# A minibinder on the helical face of a DUF3168 protein

The starting design was a 66-residue minibinder that laid its first and third helices against a DUF3168 domain-containing protein from Paracoccaceae. Binding was never measured, and every structure and outcome described here is a computed prediction.

Target sequence: MSFARRWALQVAVVARLRAALTGMGPGGTDLDVHTAPPAERPAVHLRVDGWAVLPRRRAGPGATADSVQSFMVHVFASAVPGTTPAAEATRIQGLALAALEDWQPIPGATGVDHVSSSDAPDQNPATHHAVSRFRIHAGG

Starting binder sequence: MSEPAKIMAEQFPSPKARERFTKLYKKFLEENPGDAGLSDMERFIKFLEKNEEKLESDPDFMKYLQ

Predicted structure:
């Protein structure tokens, strides 16, 4: 995976999530989508990280190598009026899945595959932390 | 700046790194006016490809990519 394509994938995912989640936050606000832990955590926000490149295998001459990228989308929800942290995190996770699944992020990539979803522990016990892992085949 | 370029600039917490990235992107736009028919993402990918060596060789940018 080239530097340009790696960076383009991250930028595309963040842009897609921000567009799809416009107005979907508490009180109809936009949801923050970060790529690193924010200094001050909004009650409800997302983070895209965990980029990993799977080793390619090639047997034939002249074949274009497949590049497989995986990444994670984290949803964090804490005290939100009218709902529970778990319900809010799950709702937003569903919106993120709908936005990303089968979407082509950049030219030459396949559609994004959803791999798994799970809860993760958070250092703040009032926060529900949902994680979804995705996979992209970016290559010839 | 286009949306993809803004998103990338946000990755650099250093004001100096953001300023240098912004200047590099503006220079690319000035040098490639014929790309205006491309989508914002397609232009951004071309920018990254054309400037890959500069971006990779600059420790201020590479610090935040890794």

Most of the site lay along one largely nonpolar target helix. From the binder's helix 1, Ile7 rested on target Val11, Val14 and Ala15, while Met8 and Gln11 met target Trp7. Gln11 also touched and hydrogen-bonded to target Thr35, and binder Glu10 formed a salt bridge with target Arg18.

From helix 3, Met41 covered target Val11 and Ala12, Phe44 met Val11, Ile45 met Ala8 and Ile106, and Leu48 lay across Ala4, Trp7 and Ala8. Binder Glu52, Leu55 and Glu56 gathered around target Phe3, and Leu65, in the binder's tail loop, touched both Phe3 and Trp7.

Each variant was made from the current lead, the best design up to that point.

## Helix 3 over target Val11, and the binder's tail

Following Phe44→Asp, the complex with the target was predicted to be far less stable. The phenylalanine ring had rested on target Val11, and with aspartate the binder could not be placed reliably at all. A carboxylate is costly to strip of water, and a valine offers it no polar partner, which probably explains the loss. The starting design remained the lead.

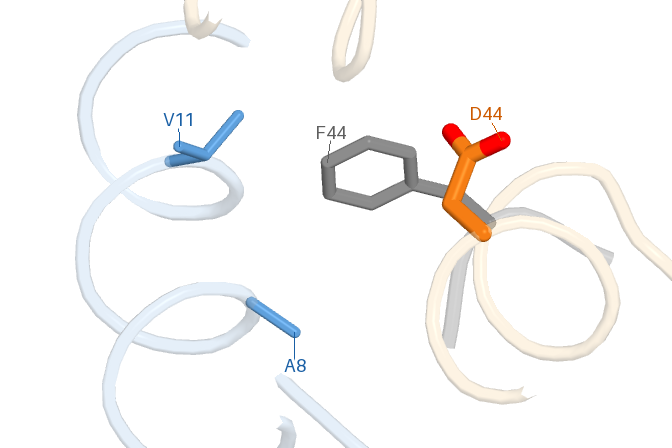
Binder Phe44→Asp beside target Ala8 and Val11, with the old side chain in gray, the new one in orange and target residues in blue. In every panel, a dashed line is a polar contact in that particular model; the text counts only contacts that most of the models share.

With Phe12→Tyr and Met41→His, the binder was expected to hold the target far less firmly, and the pair was dropped. Loop residue Phe12 had made no lasting target contact, whereas Met41 had covered target Val11 and Ala12. The variant had no dependable binding arrangement. A rigid, polar histidine may suit that patch poorly, but neither substitution was tried alone.

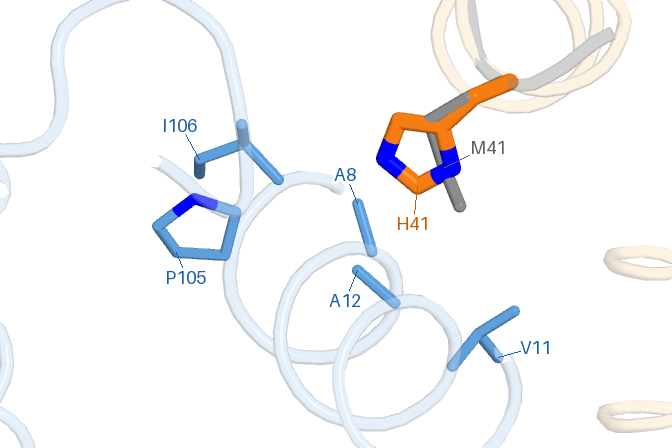
Binder Met41→His with target Ala8, Val11, Ala12, Pro105 and Ile106.

The sequence containing Gln66→Arg was predicted to bind with essentially unchanged tightness. Neither side chain at the binder's C-terminus kept hold of the target, so the added charge had no evident partner. The lead stayed the same.

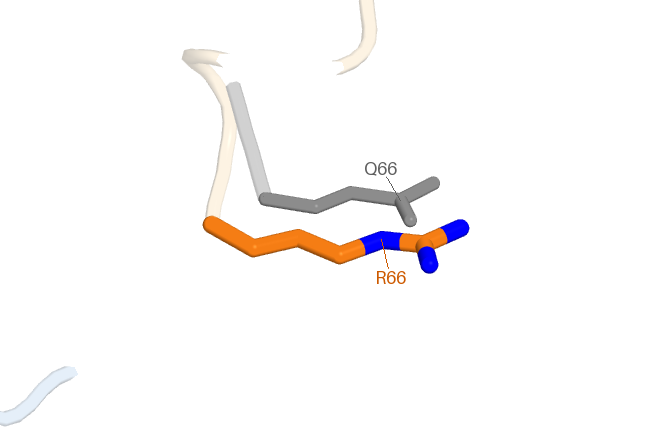
Binder Gln66→Arg, with no target residue near enough to be drawn.

## Around target Trp7 and Val11

Following Met8→Gln, the modelled complex was about equally stable. Methionine had leaned on target Trp7, and glutamine kept that contact, hydrogen-bonded to Trp7 and reached Val11. Binder Ile7 also met target Arg18, and binder Gln11 bonded to the backbone of target Val33 and Thr35. New hydrogen bonds often only replace bonds to water, which may be why they brought no advantage. The substitution was not kept.

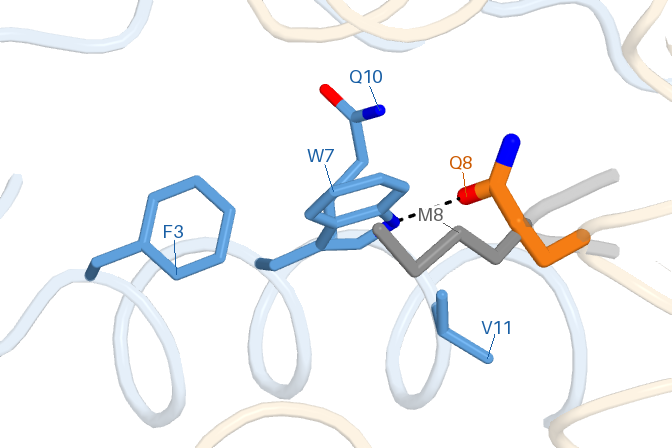
Binder Met8→Gln among target Phe3, Trp7, Gln10 and Val11.

With Ile7→Met and Leu65→Phe, the binder's predicted hold was much weaker, so the lead stood. Methionine kept target Val14 and Ala15 but exchanged Val11 for Arg18. Phenylalanine kept target Trp7 but exchanged Phe3 for Gln10. Binder Met8 picked up Val11, while Gln11 lost its hydrogen bond to target Thr35. Each substituted position had traded a nonpolar partner for a polar one, a plausible cost that cannot be apportioned between them.

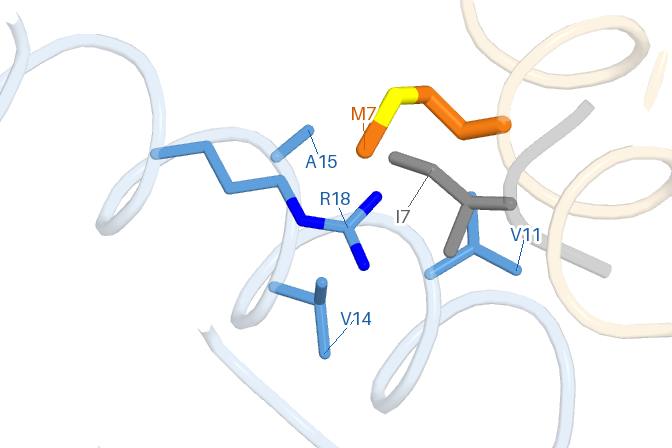
Binder Ile7→Met against target Val11, Val14, Ala15 and Arg18.

The sequence containing Ile45→Leu and Glu49→Ser was computed to bind about as tightly as the current lead, and was not adopted. Leucine met target Ala8 and Ile106 just as its isomer had, and serine gave up only a glancing contact with Ala4. Elsewhere, binder Phe12, Glu52 and Leu65 gained target Trp7, Ala4 and Arg6 respectively, while Glu52 and Leu55 left Phe3. These shifts appeared to balance out.

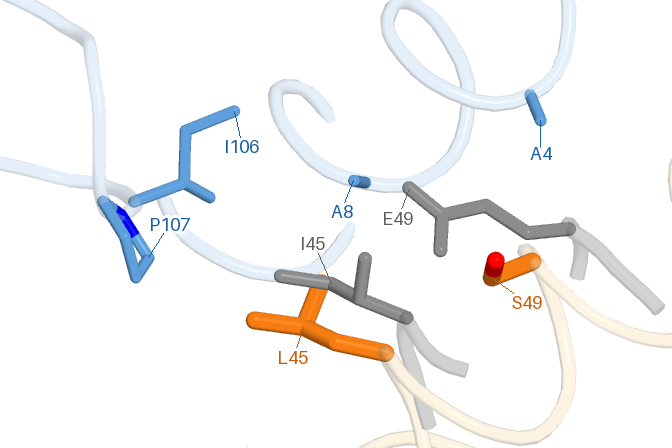
Binder Ile45→Leu and Glu49→Ser with target Ala4, Ala8, Ile106 and Pro107.

Following Gln11→Asp and Phe44→Glu, the complex was predicted to be much less stable, and both were discarded. Gln11 had engaged target Trp7 and Thr35, and Phe44 had covered Val11, but the variant could not be positioned with confidence. The result echoed Phe44→Asp, suggesting again that an acid is unwelcome over Val11, although Asp11 may have contributed.

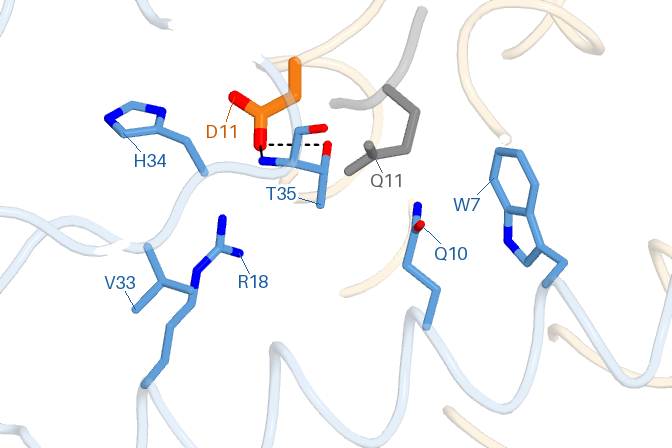
Binder Gln11→Asp near target Trp7, Gln10, Arg18, Val33, His34 and Thr35.

With Gln11→Thr, the binder was expected to hold the target about as firmly, leaving the lead unchanged. The shorter threonine still lay against target Trp7 but no longer reached Thr35, and binder Phe12 gained a contact with Trp7. The hydrogen bond to Thr35 therefore seemed dispensable.

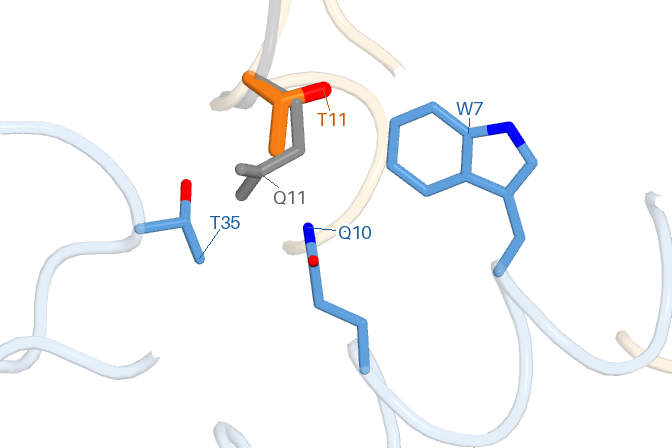
Binder Gln11→Thr beside target Trp7, Gln10 and Thr35.

The sequence containing Met8→Phe and Glu56→Gln was predicted to bind more tightly and became the current lead. Where methionine had met only target Trp7, Phe8 spanned Trp7 and Val11. Gln56 kept target Phe3 and added Trp7. Binder Glu52 gained a hydrogen bond to the Phe3 backbone, Leu55 moved from Phe3 to Trp7, and Gln11 let go of target Thr35. A broad ring across neighboring nonpolar side chains is an appealing explanation, but the two substitutions arrived together.

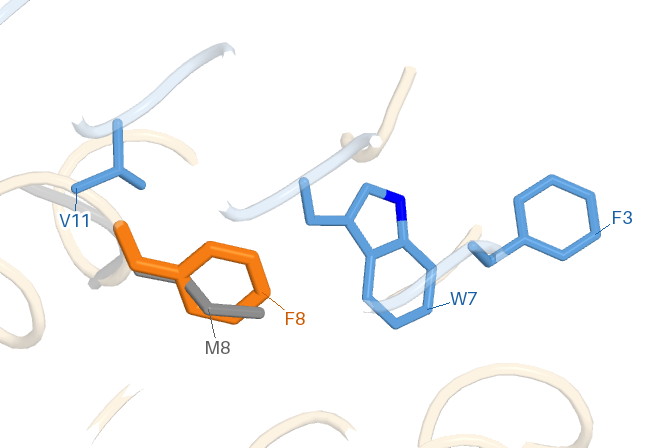
Binder Met8→Phe with target Phe3, Trp7 and Val11.

## The two ends of the binder

Following Pro4→Phe, the modelled complex was more stable, and this variant took over as the lead. Proline, early in helix 1, had only grazed target Val11, whereas phenylalanine settled onto both Val11 and Ala15. Binder Glu52 also gained contact with target Trp7. Alanine's small side chain leaves room for a large neighbor, so the ring probably buried nonpolar surface that proline had left open.

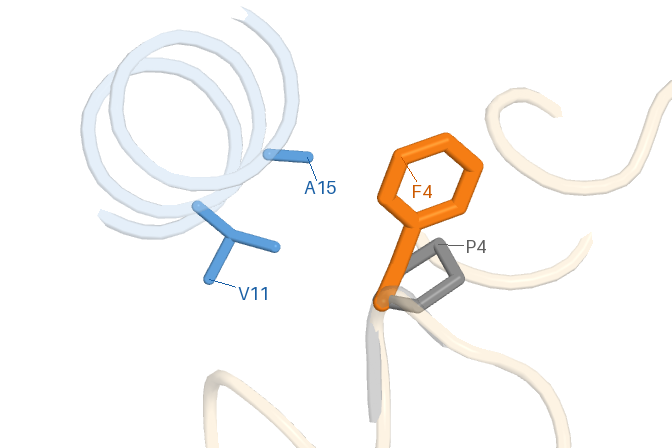
Binder Pro4→Phe next to target Val11 and Ala15.

With Tyr64→Phe, the binder was predicted to hold the target less firmly, so tyrosine stayed. Neither residue made a persistent target contact from this loop position, although binder Glu52 lost its contact with target Trp7. The hydroxyl may have helped organize the binder's tail, but the contacts do not establish a cause.

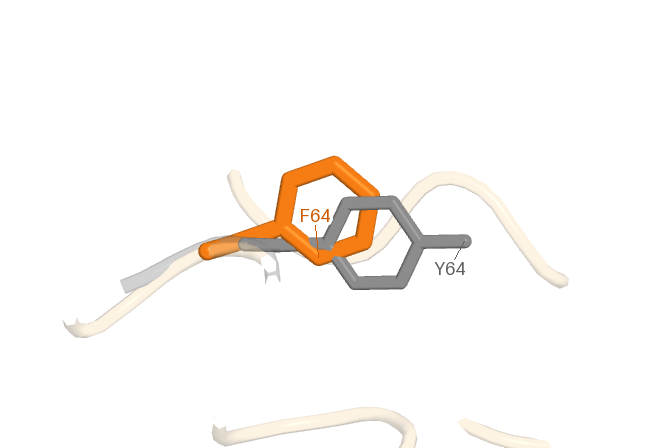
Binder Tyr64→Phe, with no target residue within drawing distance.

The sequence containing Gln56→Glu and Gln66→Arg was computed to bind more tightly, and both were carried forward in the new lead. The restored Glu56 kept target Phe3 and released Trp7. Gln66 had brushed target Arg6, Trp7 and Thr35, while arginine brushed only Trp7. Binder Gln11, Met41 and Leu48 gained target Trp7, Ala8 and Phe3 respectively. Meanwhile, Ile45 left target Ile106, Leu48 left Ala8, and Glu52 lost its bond to the Phe3 backbone.

These exchanges offer no clear explanation. Arg66 alone had been neutral in the starting design, but its surroundings had since changed, so neither substitution can claim the gain.

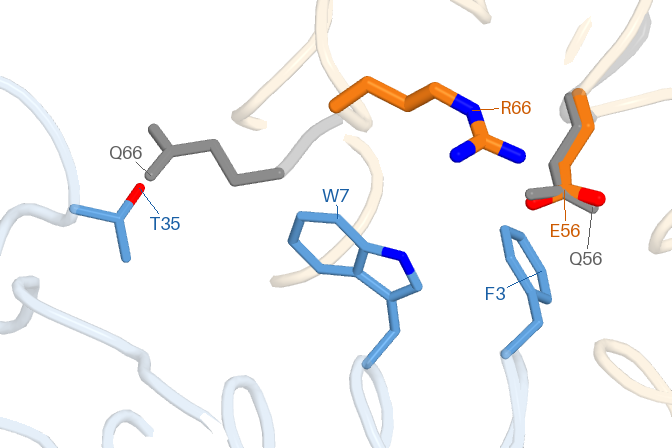
Binder Gln56→Glu and Gln66→Arg with target Phe3, Trp7 and Thr35.

## Along helix 3 toward target Phe3

Following Glu3→Asp and Phe44→Met, the complex was predicted to be less stable, and the lead was retained. Asp3 lost a faint contact with target Ala15, and Met44 failed to maintain the ring's contact with Val11. Binder Gln11 bonded to target Thr35 and Glu42 met target Pro107, evidently without making up the difference. Position 44 may need the ring's shape as well as its nonpolar character, though Asp3 could share the blame.

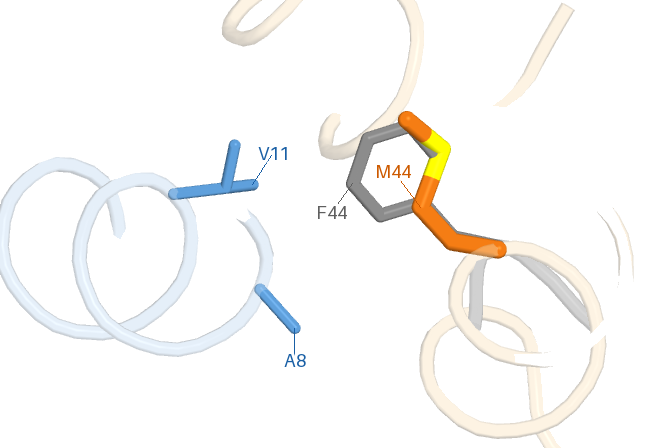
Binder Phe44→Met beside target Ala8 and Val11.

With Glu42→Val and Glu56→Tyr, the binder's expected hold was far weaker, and neither was kept. Position 42 only skimmed target Pro107 with either side chain, while Tyr56 kept Phe3 and added Trp7. Binder Leu55 also gained Trp7 and Glu52 bonded to the Phe3 backbone, but Gln11 left Trp7, Met41 left target Ala8, and Leu48 shifted from Phe3 to Ala8. This undid much of the rearrangement that had accompanied Glu56's return. The bulky ring may have reseated the binder, or valine, a poor helix former, may have unsettled helix 3.

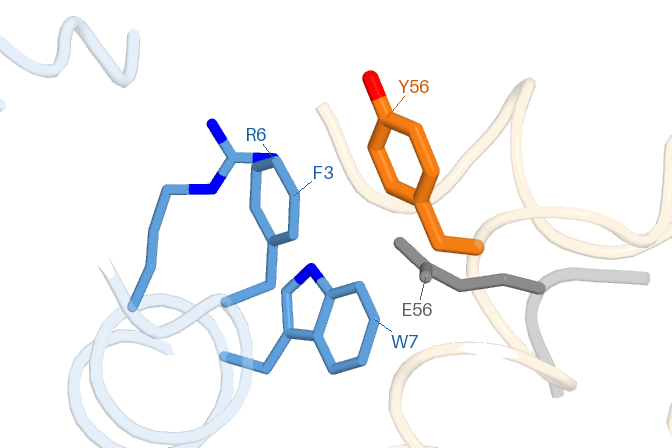
Binder Glu56→Tyr near target Phe3, Arg6 and Trp7.

The sequence containing Glu49→Arg and Leu65→Ile was predicted to bind more loosely and was set aside. Arg49 touched target Ala4 as glutamate had, but brought a positive charge close to target Arg5. Ile65 preserved leucine's contacts with target Phe3 and Trp7. Repulsion is the more visible candidate, although isoleucine's different branching might also have mattered.

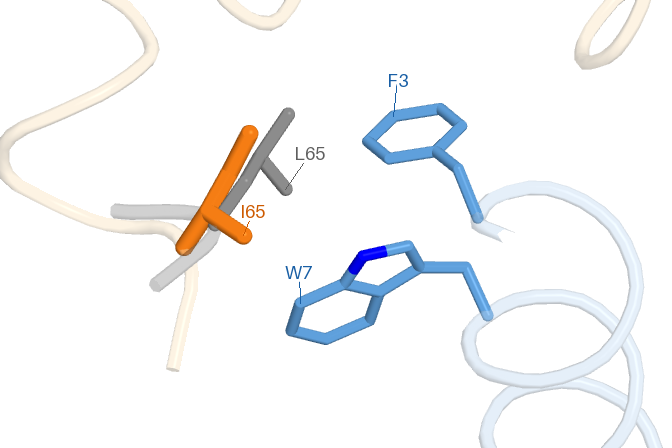
Binder Leu65→Ile against target Phe3 and Trp7.

Following Glu56→Gly, the modelled complex was less stable, so glutamate remained. Its side chain had rested on target Phe3, whereas glycine made only slight contact with Trp7. Binder Glu42 and Ile45 gained target Pro107 and Ile106 respectively, but again Gln11 left Trp7, Met41 left Ala8, and Leu48 moved from Phe3 to Ala8. Glycine probably both uncovered Phe3 and loosened the helix.

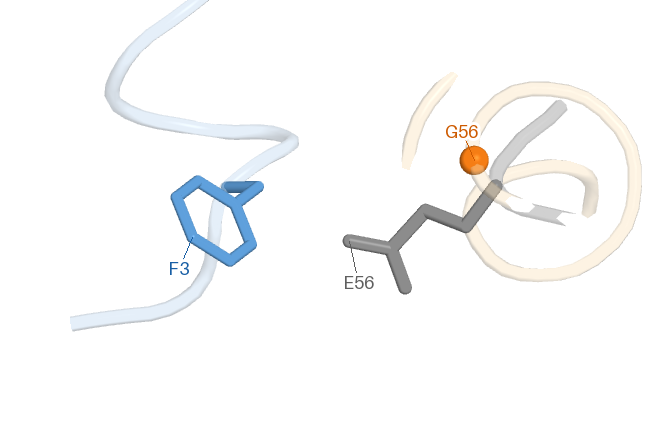
Binder Glu56→Gly beside target Phe3.

## Helix 1 between target Ala15 and Thr35

With Phe4→Pro and Gln11→Glu, the binder was predicted to hold the target less firmly, and the lead did not change. Proline lost target Ala15 and scarcely reached Val11. Glu11 stayed on target Trp7 and added hydrogen bonds to Gln10 and Thr35. Binder Met41 moved from target Ala8 to Val11, Leu48 moved from Phe3 to Ala8, and Ile45 regained Ile106. Since Phe4 had helped on its own, its removal probably cost more than any new polar bonds returned.

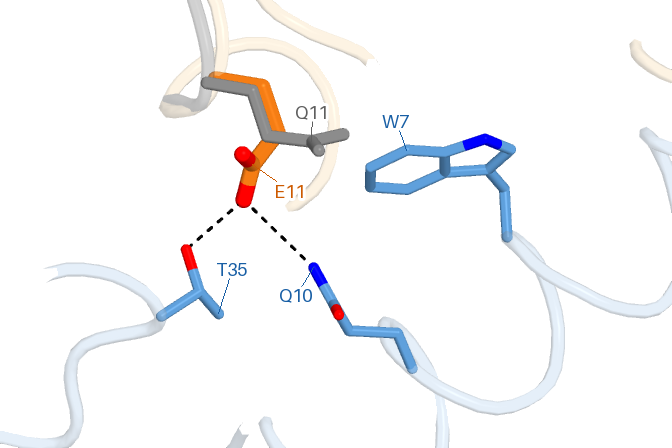
Binder Gln11→Glu with target Trp7, Gln10 and Thr35.

## The whole interface

The best design overall differed from the start by Pro4→Phe, Met8→Phe and Gln66→Arg. It was predicted to bind far better than the starting design, and its interface was modelled with confidence.

Final binder sequence: MSEFAKIFAEQFPSPKARERFTKLYKKFLEENPGDAGLSDMERFIKFLEKNEEKLESDPDFMKYLR

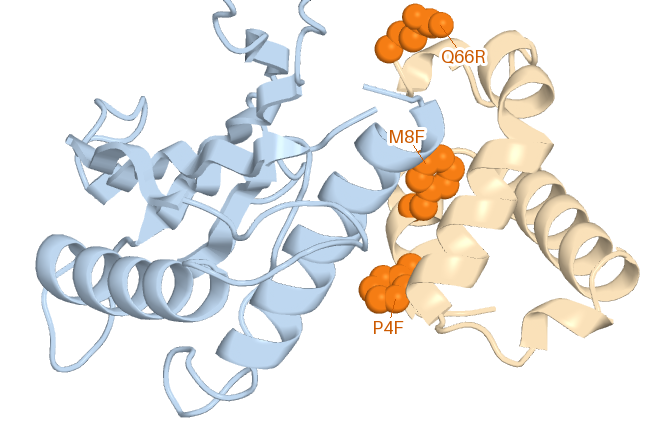
The final complex, with the target in pale blue, the binder in pale orange and the side chains that differ from the start as orange spheres.

The predictions favored broad nonpolar cover of the target helix from Phe3 to Ala15. On binder helix 1, that meant phenylalanine at positions 4 and 8 and isoleucine at 7, all converging on target Val11, with the clearest evidence for Phe4. Binder Glu10 retained its salt bridge to target Arg18, though it was never varied. Position 11 accepted glutamine or threonine against target Trp7, and added hydrogen bonds nearby brought no evident benefit.

On helix 3, the predictions favored an aromatic ring at 44, flanked by nonpolar Met41, Ile45 and Leu48, with leucine apparently tolerated at 45. Binder Glu52, Leu55, Glu56 and Leu65 enclosed target Phe3. Glutamate was the best-supported choice at 56, and binder Tyr64 was worth keeping despite lying off the interface.

Above all, the predictions argued against an acid at position 44. They also disfavored glycine at 56 and proline in place of Phe4. Less certainly, because the evidence came from paired substitutions, they disfavored methionine at 7 or 44, histidine at 41, aromatic rings at 56 or 65, and a positive charge at 49 beside target Arg5.